The target is the tRNA-splicing endonuclease (endA) of Methanosarcina mazei.

Target sequence: MNLLKTQLKGDRVLAGKEAVAELYKTGYFGRPKDDGLELSLVEAAYLQSRGKLDIELEGKLLGFRAFFEQASLRQQNFELKYIVYKDLKERGYYVQPSAADFRVYPRGSHPGKSAAKIFVHVLSERQPLSVKLLQESVASAENVHKQFILAVVDEESDLTFYEIKSASPKGEMPEPFPAVKADATFLEDRVIAWDAEASGALYSRGFYGKMLDPERLQLSLVESLYLFSRGVIVVRDRKGKIFSFDEFVEKASEIEGSFLRKYSAYKALRDSGHVVKTGFKFGTHFRVYRKVESIEKIPHSEYLVNVIPEDYEFRLPVMSGAVRLANSVRKRMLFAVEKGEEVEYLDIGRVKM

Starting minibinder sequence: SPEVQEEIQKLLKEIQDLAKRAQEMGDPRAARLVQYLARWIKELLERLLETGDELLLELAKQMIKRLEQRVKQLEQQAEEG

Here is the predicted structure of the unmutated complex.
Amino acid sequence: MNLLKTQLKGDRVLAGKEAVAELYKTGYFGRPKDDGLELSLVEAAYLQSRGKLDIELEGKLLGFRAFFEQASLRQQNFELKYIVYKDLKERGYYVQPSAADFRVYPRGSHPGKSAAKIFVHVLSERQPLSVKLLQESVASAENVHKQFILAVVDEESDLTFYEIKSASPKGEMPEPFPAVKADATFLEDRVIAWDAEASGALYSRGFYGKMLDPERLQLSLVESLYLFSRGVIVVRDRKGKIFSFDEFVEKASEIEGSFLRKYSAYKALRDSGHVVKTGFKFGTHFRVYRKVESIEKIPHSEYLVNVIPEDYEFRLPVMSGAVRLANSVRKRMLFAVEKGEEVEYLDIGRVKM
Amino acid sequence: SPEVQEEIQKLLKEIQDLAKRAQEMGDPRAARLVQYLARWIKELLERLLETGDELLLELAKQMIKRLEQRVKQLEQQAEEG
Repeated sequence: MNLLKTQLKGDRVLAGKEAVAELYKTGYFGRPKDDGLELSLVEAAYLQSRGKLDIELEGKLLGFRAFFEQASLRQQNFELKYIVYKDLKERGYYVQPSAADFRVYPRGSHPGKSAAKIFVHVLSERQPLSVKLLQESVASAENVHKQFILAVVDEESDLTFYEIKSASPKGEMPEPFPAVKADATFLEDRVIAWDAEASGALYSRGFYGKMLDPERLQLSLVESLYLFSRGVIVVRDRKGKIFSFDEFVEKASEIEGSFLRKYSAYKALRDSGHVVKTGFKFGTHFRVYRKVESIEKIPHSEYLVNVIPEDYEFRLPVMSGAVRLANSVRKRMLFAVEKGEEVEYLDIGRVKM
Repeated sequence: SPEVQEEIQKLLKEIQDLAKRAQEMGDPRAARLVQYLARWIKELLERLLETGDELLLELAKQMIKRLEQRVKQLEQQAEEG
């Protein structure tokens, strides 16, 4: 019994009309054309590996190695795309190769039943990932109500899948404190609020800072600037001179790298009703609570947050480490992207396909 | 109060003008600093409208004055560089 004969042309593999019935109608491989079936290079390699077709180039039959080498020359990242395609097919998915890597149907669905619901983008762990490109890709998928998945191929060809979504986290904390102008002093690398009543209220109801003793409150620099900007505290130097806002920012920026960027995310999260604390113990900028009712019953924080500029490029091993750590402590990992005066969030989590 | 609301609108226009001057300097760090200061003052004025606390108005005026001095300083530095 002869295998289907096909021709490698450009970045496609062309098969005759008989392939439509044998490959397309049985498995939804390729794209039907007037004179036959057009296969992508990954589909052709997969089908050749399964003994379903032969591939010729200029009259010469290509074995799997020869075809694979030709495909590698003709398509960027062909090897990575083949690894991901083969894995998804072996898991039982219907997969349509496209210019944006893969469109994938959920389990129990196929092209004849519904639209593809999943977009998969393929990267090596060694490749940088632009945050701007990622945001555009996620937005494009979400605009048509599709899930966006990043498939990362490591050096041993093992796969890790990440779901990436835009997020709009909203908390449930009540309105902020009134502008009481409580006295505070900038000392070394933090701020101390001196008034016992204000400090107690900020700690026990606002969940700001940490009590130094029963009467005095230690505040971080982002906490201090937030409270100062709302008139809740007045910050003085050691000689009693009141800081201006720009003097505070200047001093804080000498102490803490990327202070204004971190503050923008801190402010955005607090303004949207969250409790925000340092994420230092988790290697992140912040840990974030949707709601805290009392200091005696502090729930687990819901998010870990890192703040990044809009021109950021992920190093995938670093991204993977952050996502894995958040998962190990049962939290979601958010990346707060500073875009001018606004902050946009990416929720990145590992998923099983 | 109508008089306080009119004063707030005047202050908001002053902040907008200062932010425009900072962007025209072509220094991204200076423009960003002025944007944060301007946003902070706008929020302080919104708290004034909510609470009626006239001390917030005086604080906002002090901050706008210092913001203007800072913008002038940054403009002078940009002209030297």

Every structure and binding outcome here comes from prediction, and none has been measured.

Round 1 makes the binder mutations Y36W, W40M and E43Y, and predicted binding stays as poor as at the start. All three lie on helix 2, where they rearrange the bulky side chains and remove a negative charge. Neither the starting design nor this variant can be placed reliably on the target, so there are no contacts to compare. The starting design remains the parent, the best design so far and the one that the next round modifies.

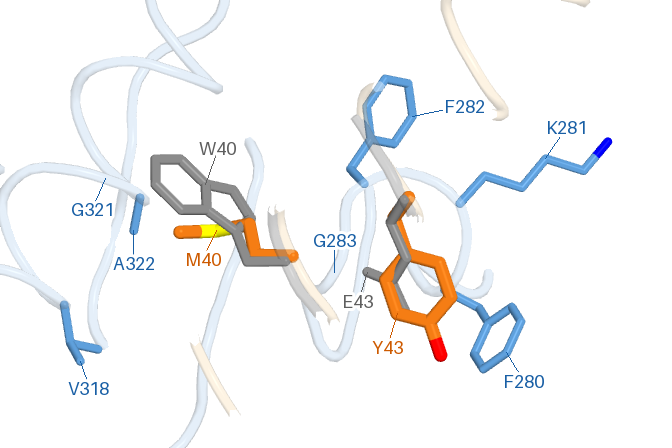
W40M and E43Y near target F280, K281 and F282, with the old binder overlaid on the new pose, old side chains in gray, new ones in orange and target residues in blue. These views use one predicted model apiece and draw its polar contacts as dashes; the text follows the consensus of the predictions, so the two can differ.

Round 2 combines Y36F on helix 2 with M63F and L67M on helix 3. Predicted affinity is just as low as the parent's. Removing a hydroxyl group and exchanging two hydrophobic side chains still leaves the binding mode uncertain, and the mutations are dropped.

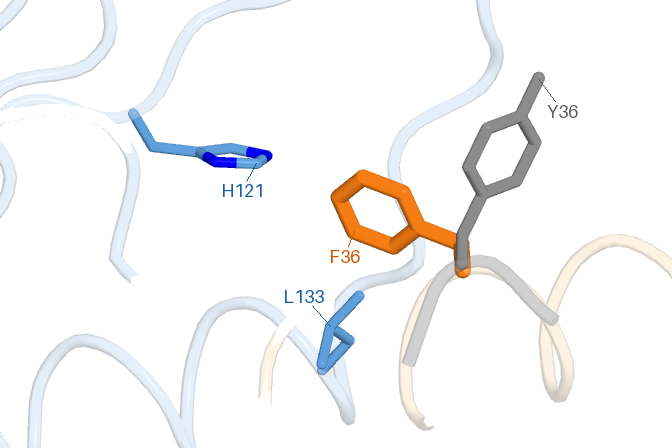
Y36F near target H121 and L133, with the old binder overlaid on the new pose.

Round 3 tries E43Y and R47F, and predicted binding is again no better. Two charged residues on helix 2 become aromatic, but the added nonpolar surface yields no well-defined complex. The parent stays.

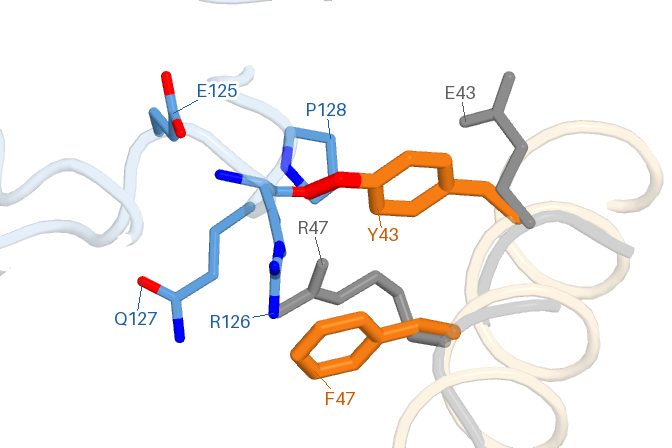
E43Y and R47F near target E125, R126, Q127 and P128, with the old binder superposed on the new pose.

Round 4 pairs Y36F with L44F, and the design is predicted to bind far more tightly. Helix 2 now has a definite place on the target. Binder F36 lies against target L260, G340 and E341, while binder F44, two turns along the same face, meets target S229, G231 and F245. The two rings plausibly anchor the helix at separate points by covering nonpolar surface, although this round cannot separate their contributions. Both mutations enter the new parent.

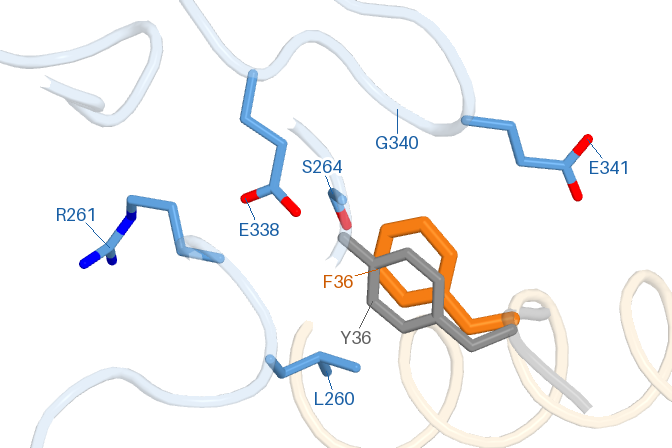
Y36F among target L260, R261, S264, E338, G340 and E341.

Round 5 introduces W40A, E43L and M63F. Predicted affinity decreases sharply. In the parent, binder W40 spans target L225, F245, V249, L260, Y263 and K267, whereas alanine reaches only F245. Binder E43 forms a salt bridge with target K267, which leucine cannot make. On helix 3, F63 keeps the methionine's contacts with target S244 and F245 and adds F228. Lost packing and lost charge pairing are both likely costs, but neither is tested alone here. The parent is retained.

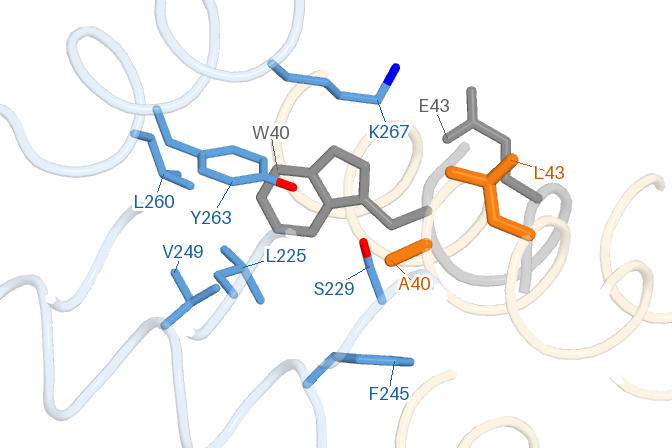
W40A and E43L facing target L225, F245, V249, L260, Y263 and K267.

Round 6 makes M25L and M63F, and predicted binding is much weaker. Binder position 25 sits in a loop and has no lasting contact with the target as either residue. F63 again adds target F228, while binder W40 loses its packing against target K267, and binder D53 its packing against target K181. These modest shifts do not explain so large a drop. Neither mutation is kept.

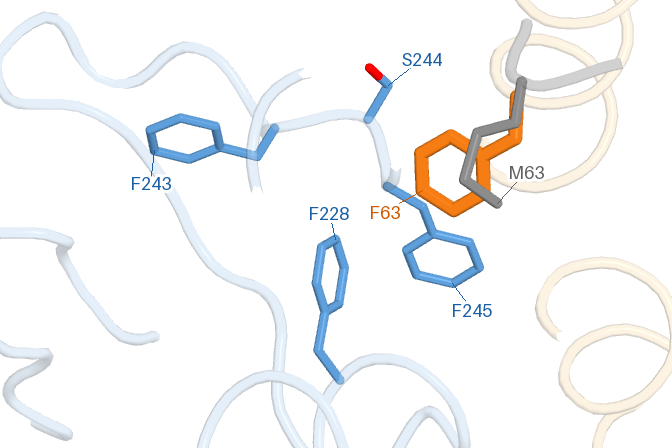
M63F beside target F228, F243, S244 and F245.

Round 7 tests the single reversion F44L, which is predicted to diminish binding greatly. Without the ring that rests on target S229, G231 and F245, the binder no longer docks in a dependable way. Leucine is hydrophobic too, so the site probably needs the reach or flat face of phenylalanine. This isolates F44 as necessary for the gain in round 4 and shows that Y36F alone is not enough. The parent keeps F44.

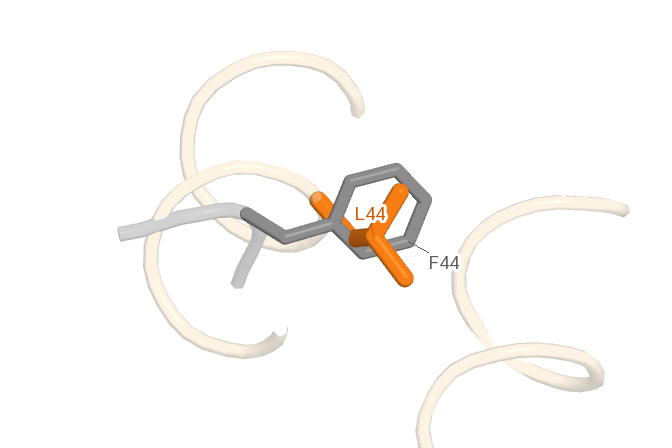
F44L, with the old binder overlaid on the new pose.

Round 8 brings Q35R on helix 2 together with Q62E and R66Y on helix 3. The variant is predicted to bind far more weakly, and its position on the target becomes uncertain. In the parent, Q35 only grazes target E341 and Q62 has no regular partner. Binder R66, however, hydrogen bonds to target S244 and forms salt bridges with target D246 and E247. Taking a positive charge away from this acidic patch is the likeliest cause, though the other mutations may contribute. All three are discarded.

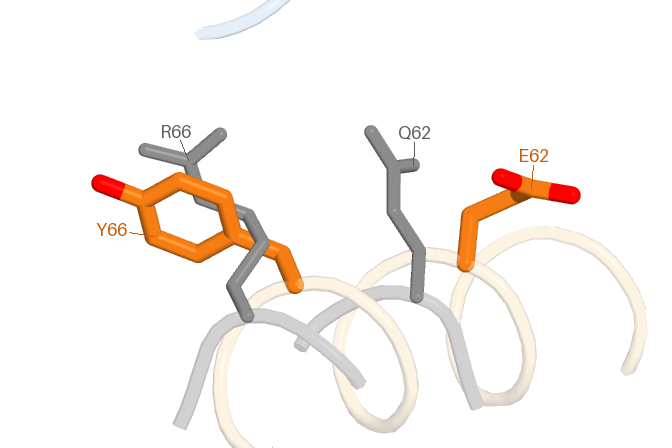
R66Y and Q62E, with the old binder superposed on the new pose.

Round 9 makes Q23K, W40I, R47K and M63F, and predicted affinity increases. Position 23, on helix 1, stays out of the interface. Binder I40 covers less than tryptophan did, retaining target L225 and F245, but binder F36 now reaches target L225, V249 and Y263. Isoleucine may leave room for that ring while filling more space than alanine did in round 5.

Binder K47 still lies against target R230, without the arginine's close approach of like charges or its hydrogen bond to the backbone of target S229. F63 once more adds target F228. Since M63F also appears in two weaker variants, the gain belongs to the combination, and all four mutations pass into the parent.

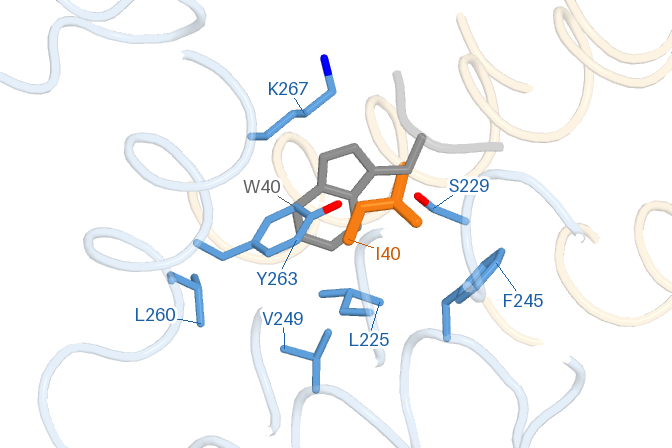
W40I with target L225, S229, F245, V249, L260, Y263 and K267.

Round 10 restores arginine with K47R, and predicted binding is about the same. Either side chain rests against target R230, although arginine brings the positive charges closer together. The choice seems to matter little, so R47K is unlikely to account for the previous gain. The parent keeps K47.

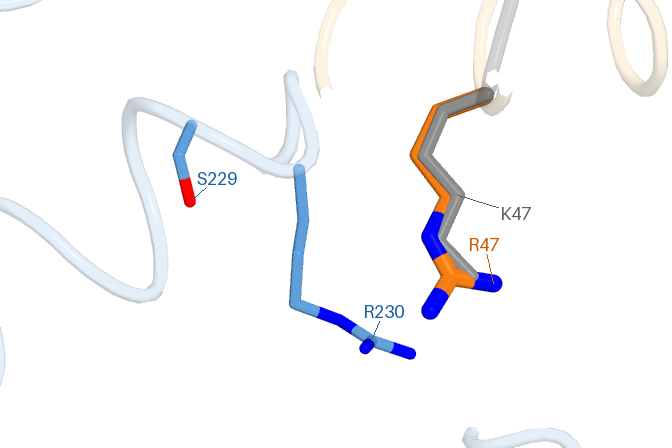
K47R next to target S229 and R230.

Round 11 makes L33V on helix 2, leaving predicted affinity essentially unchanged. Leucine only brushes target V249 and L260, and the shorter valine only brushes L260. A side chain at the edge of the interface presumably has little packing to lose. The parent is unchanged.

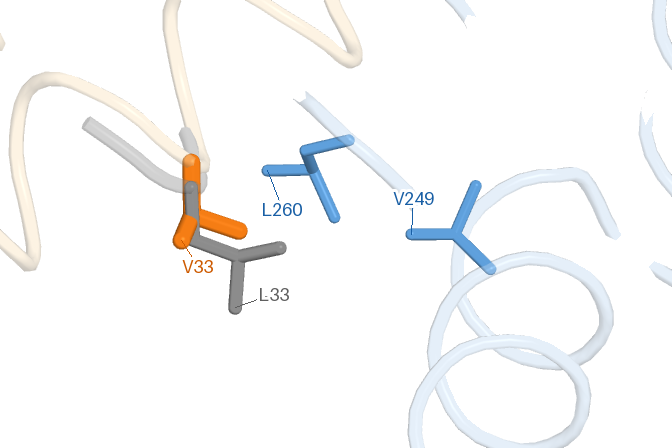
L33V near target V249 and L260.

Round 12 combines R39M, L55F and Q73R, which together are predicted to boost binding. On helix 3, L55 scarcely reaches target K181, whereas F55 settles against both K181 and I242 of the target. On helix 2, R39 lies against target E341, while M39 lightly touches target Y263, K267 and E341. Binder position 73 makes no consistent contact before or after. The larger ring covering the target's loop residues is an appealing explanation, though removing a positive charge near target K267 could also help. All three mutations are carried forward.

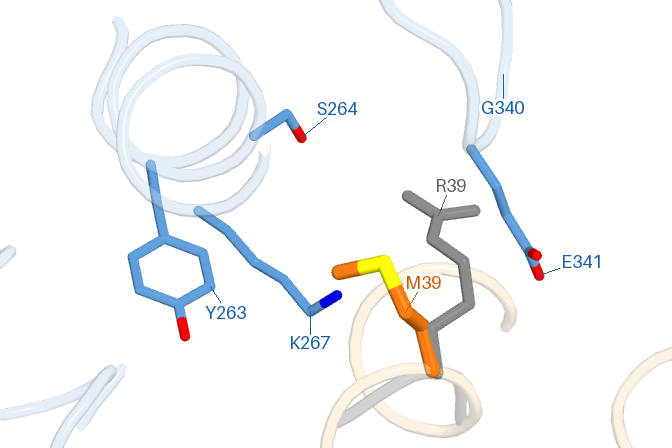
R39M beside target Y263, S264, K267, G340 and E341.

Round 13 introduces F36I, L37S and M39N on helix 2. Predicted binding is slightly weaker. Binder F36 contacts target L225, V249, L260 and Y263, of which isoleucine keeps only L260. Serine at binder position 37 keeps target D246 but gives up the leucine's contacts with F245 and V249. A new hydrogen bond from binder N39 to target E341, along with extra packing by binder L33, I40 and L59, may explain why the cost is small. The parent stands.

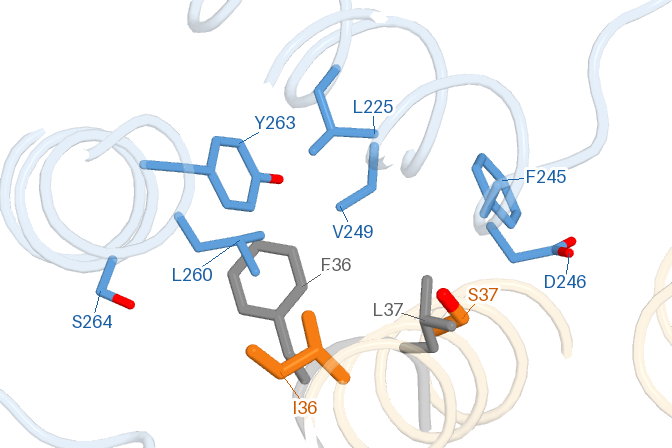
F36I and L37S facing target L225, F245, D246, V249, L260 and Y263.

Round 14 tests E43L alone, and predicted affinity decreases steeply. In the parent, E43 forms salt bridges with target R230 and K267, despite lying near the acidic target D271. With leucine, no reliable arrangement of the complex remains. This basic part of the target appears to need a negative partner, which suggests that E43L also contributed to the loss in round 5. E43 is kept.

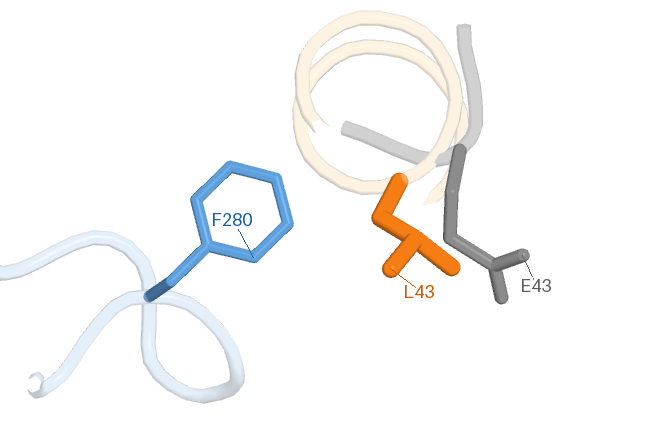
E43L near target F280, with the old binder overlaid on the new pose.

The best design overall is the parent from round 12, carrying Q23K, Y36F, R39M, W40I, L44F, R47K, L55F, M63F and Q73R. It is predicted to bind far more tightly than the starting design, with a confidently modelled interface.

Final sequence: SPEVQEEIQKLLKEIQDLAKRAKEMGDPRAARLVQFLAMIIKEFLEKLLETGDEFLLELAKQFIKRLEQRVKRLEQQAEEG

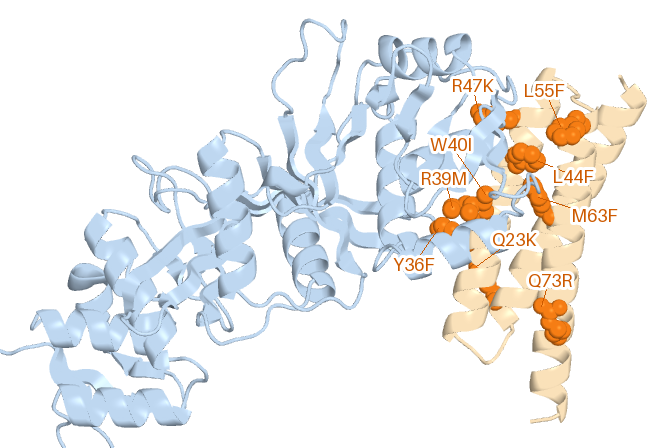
The whole final complex, with the target in pale blue, the binder in pale orange and side chains that differ from the start as orange spheres.

The predictions favor a binder whose helices 2 and 3 present a hydrophobic face to the patch around target L225, F245, V249 and L260. The clearest need is phenylalanine at binder position 44, against target S229 and F245. Binder F36, L37, I40, I41 and F63 complete that face, and F55 extends it to target K181 and I242, although support for these comes only from contacts and combined mutations.

Around this core, the predictions favor complementary charges: an acid at binder position 43 for target R230 and K267, and probably arginine at binder position 66 for target D246 and E247. Binder R32, D53 and R70 add modelled salt bridges that no round tests. Conservative swaps at binder positions 33 and 47 make little difference. The changes to avoid are leucine at 43 or 44 and, less certainly, alanine at 40, loss of the charge at 66, and smaller side chains at 36 and 37.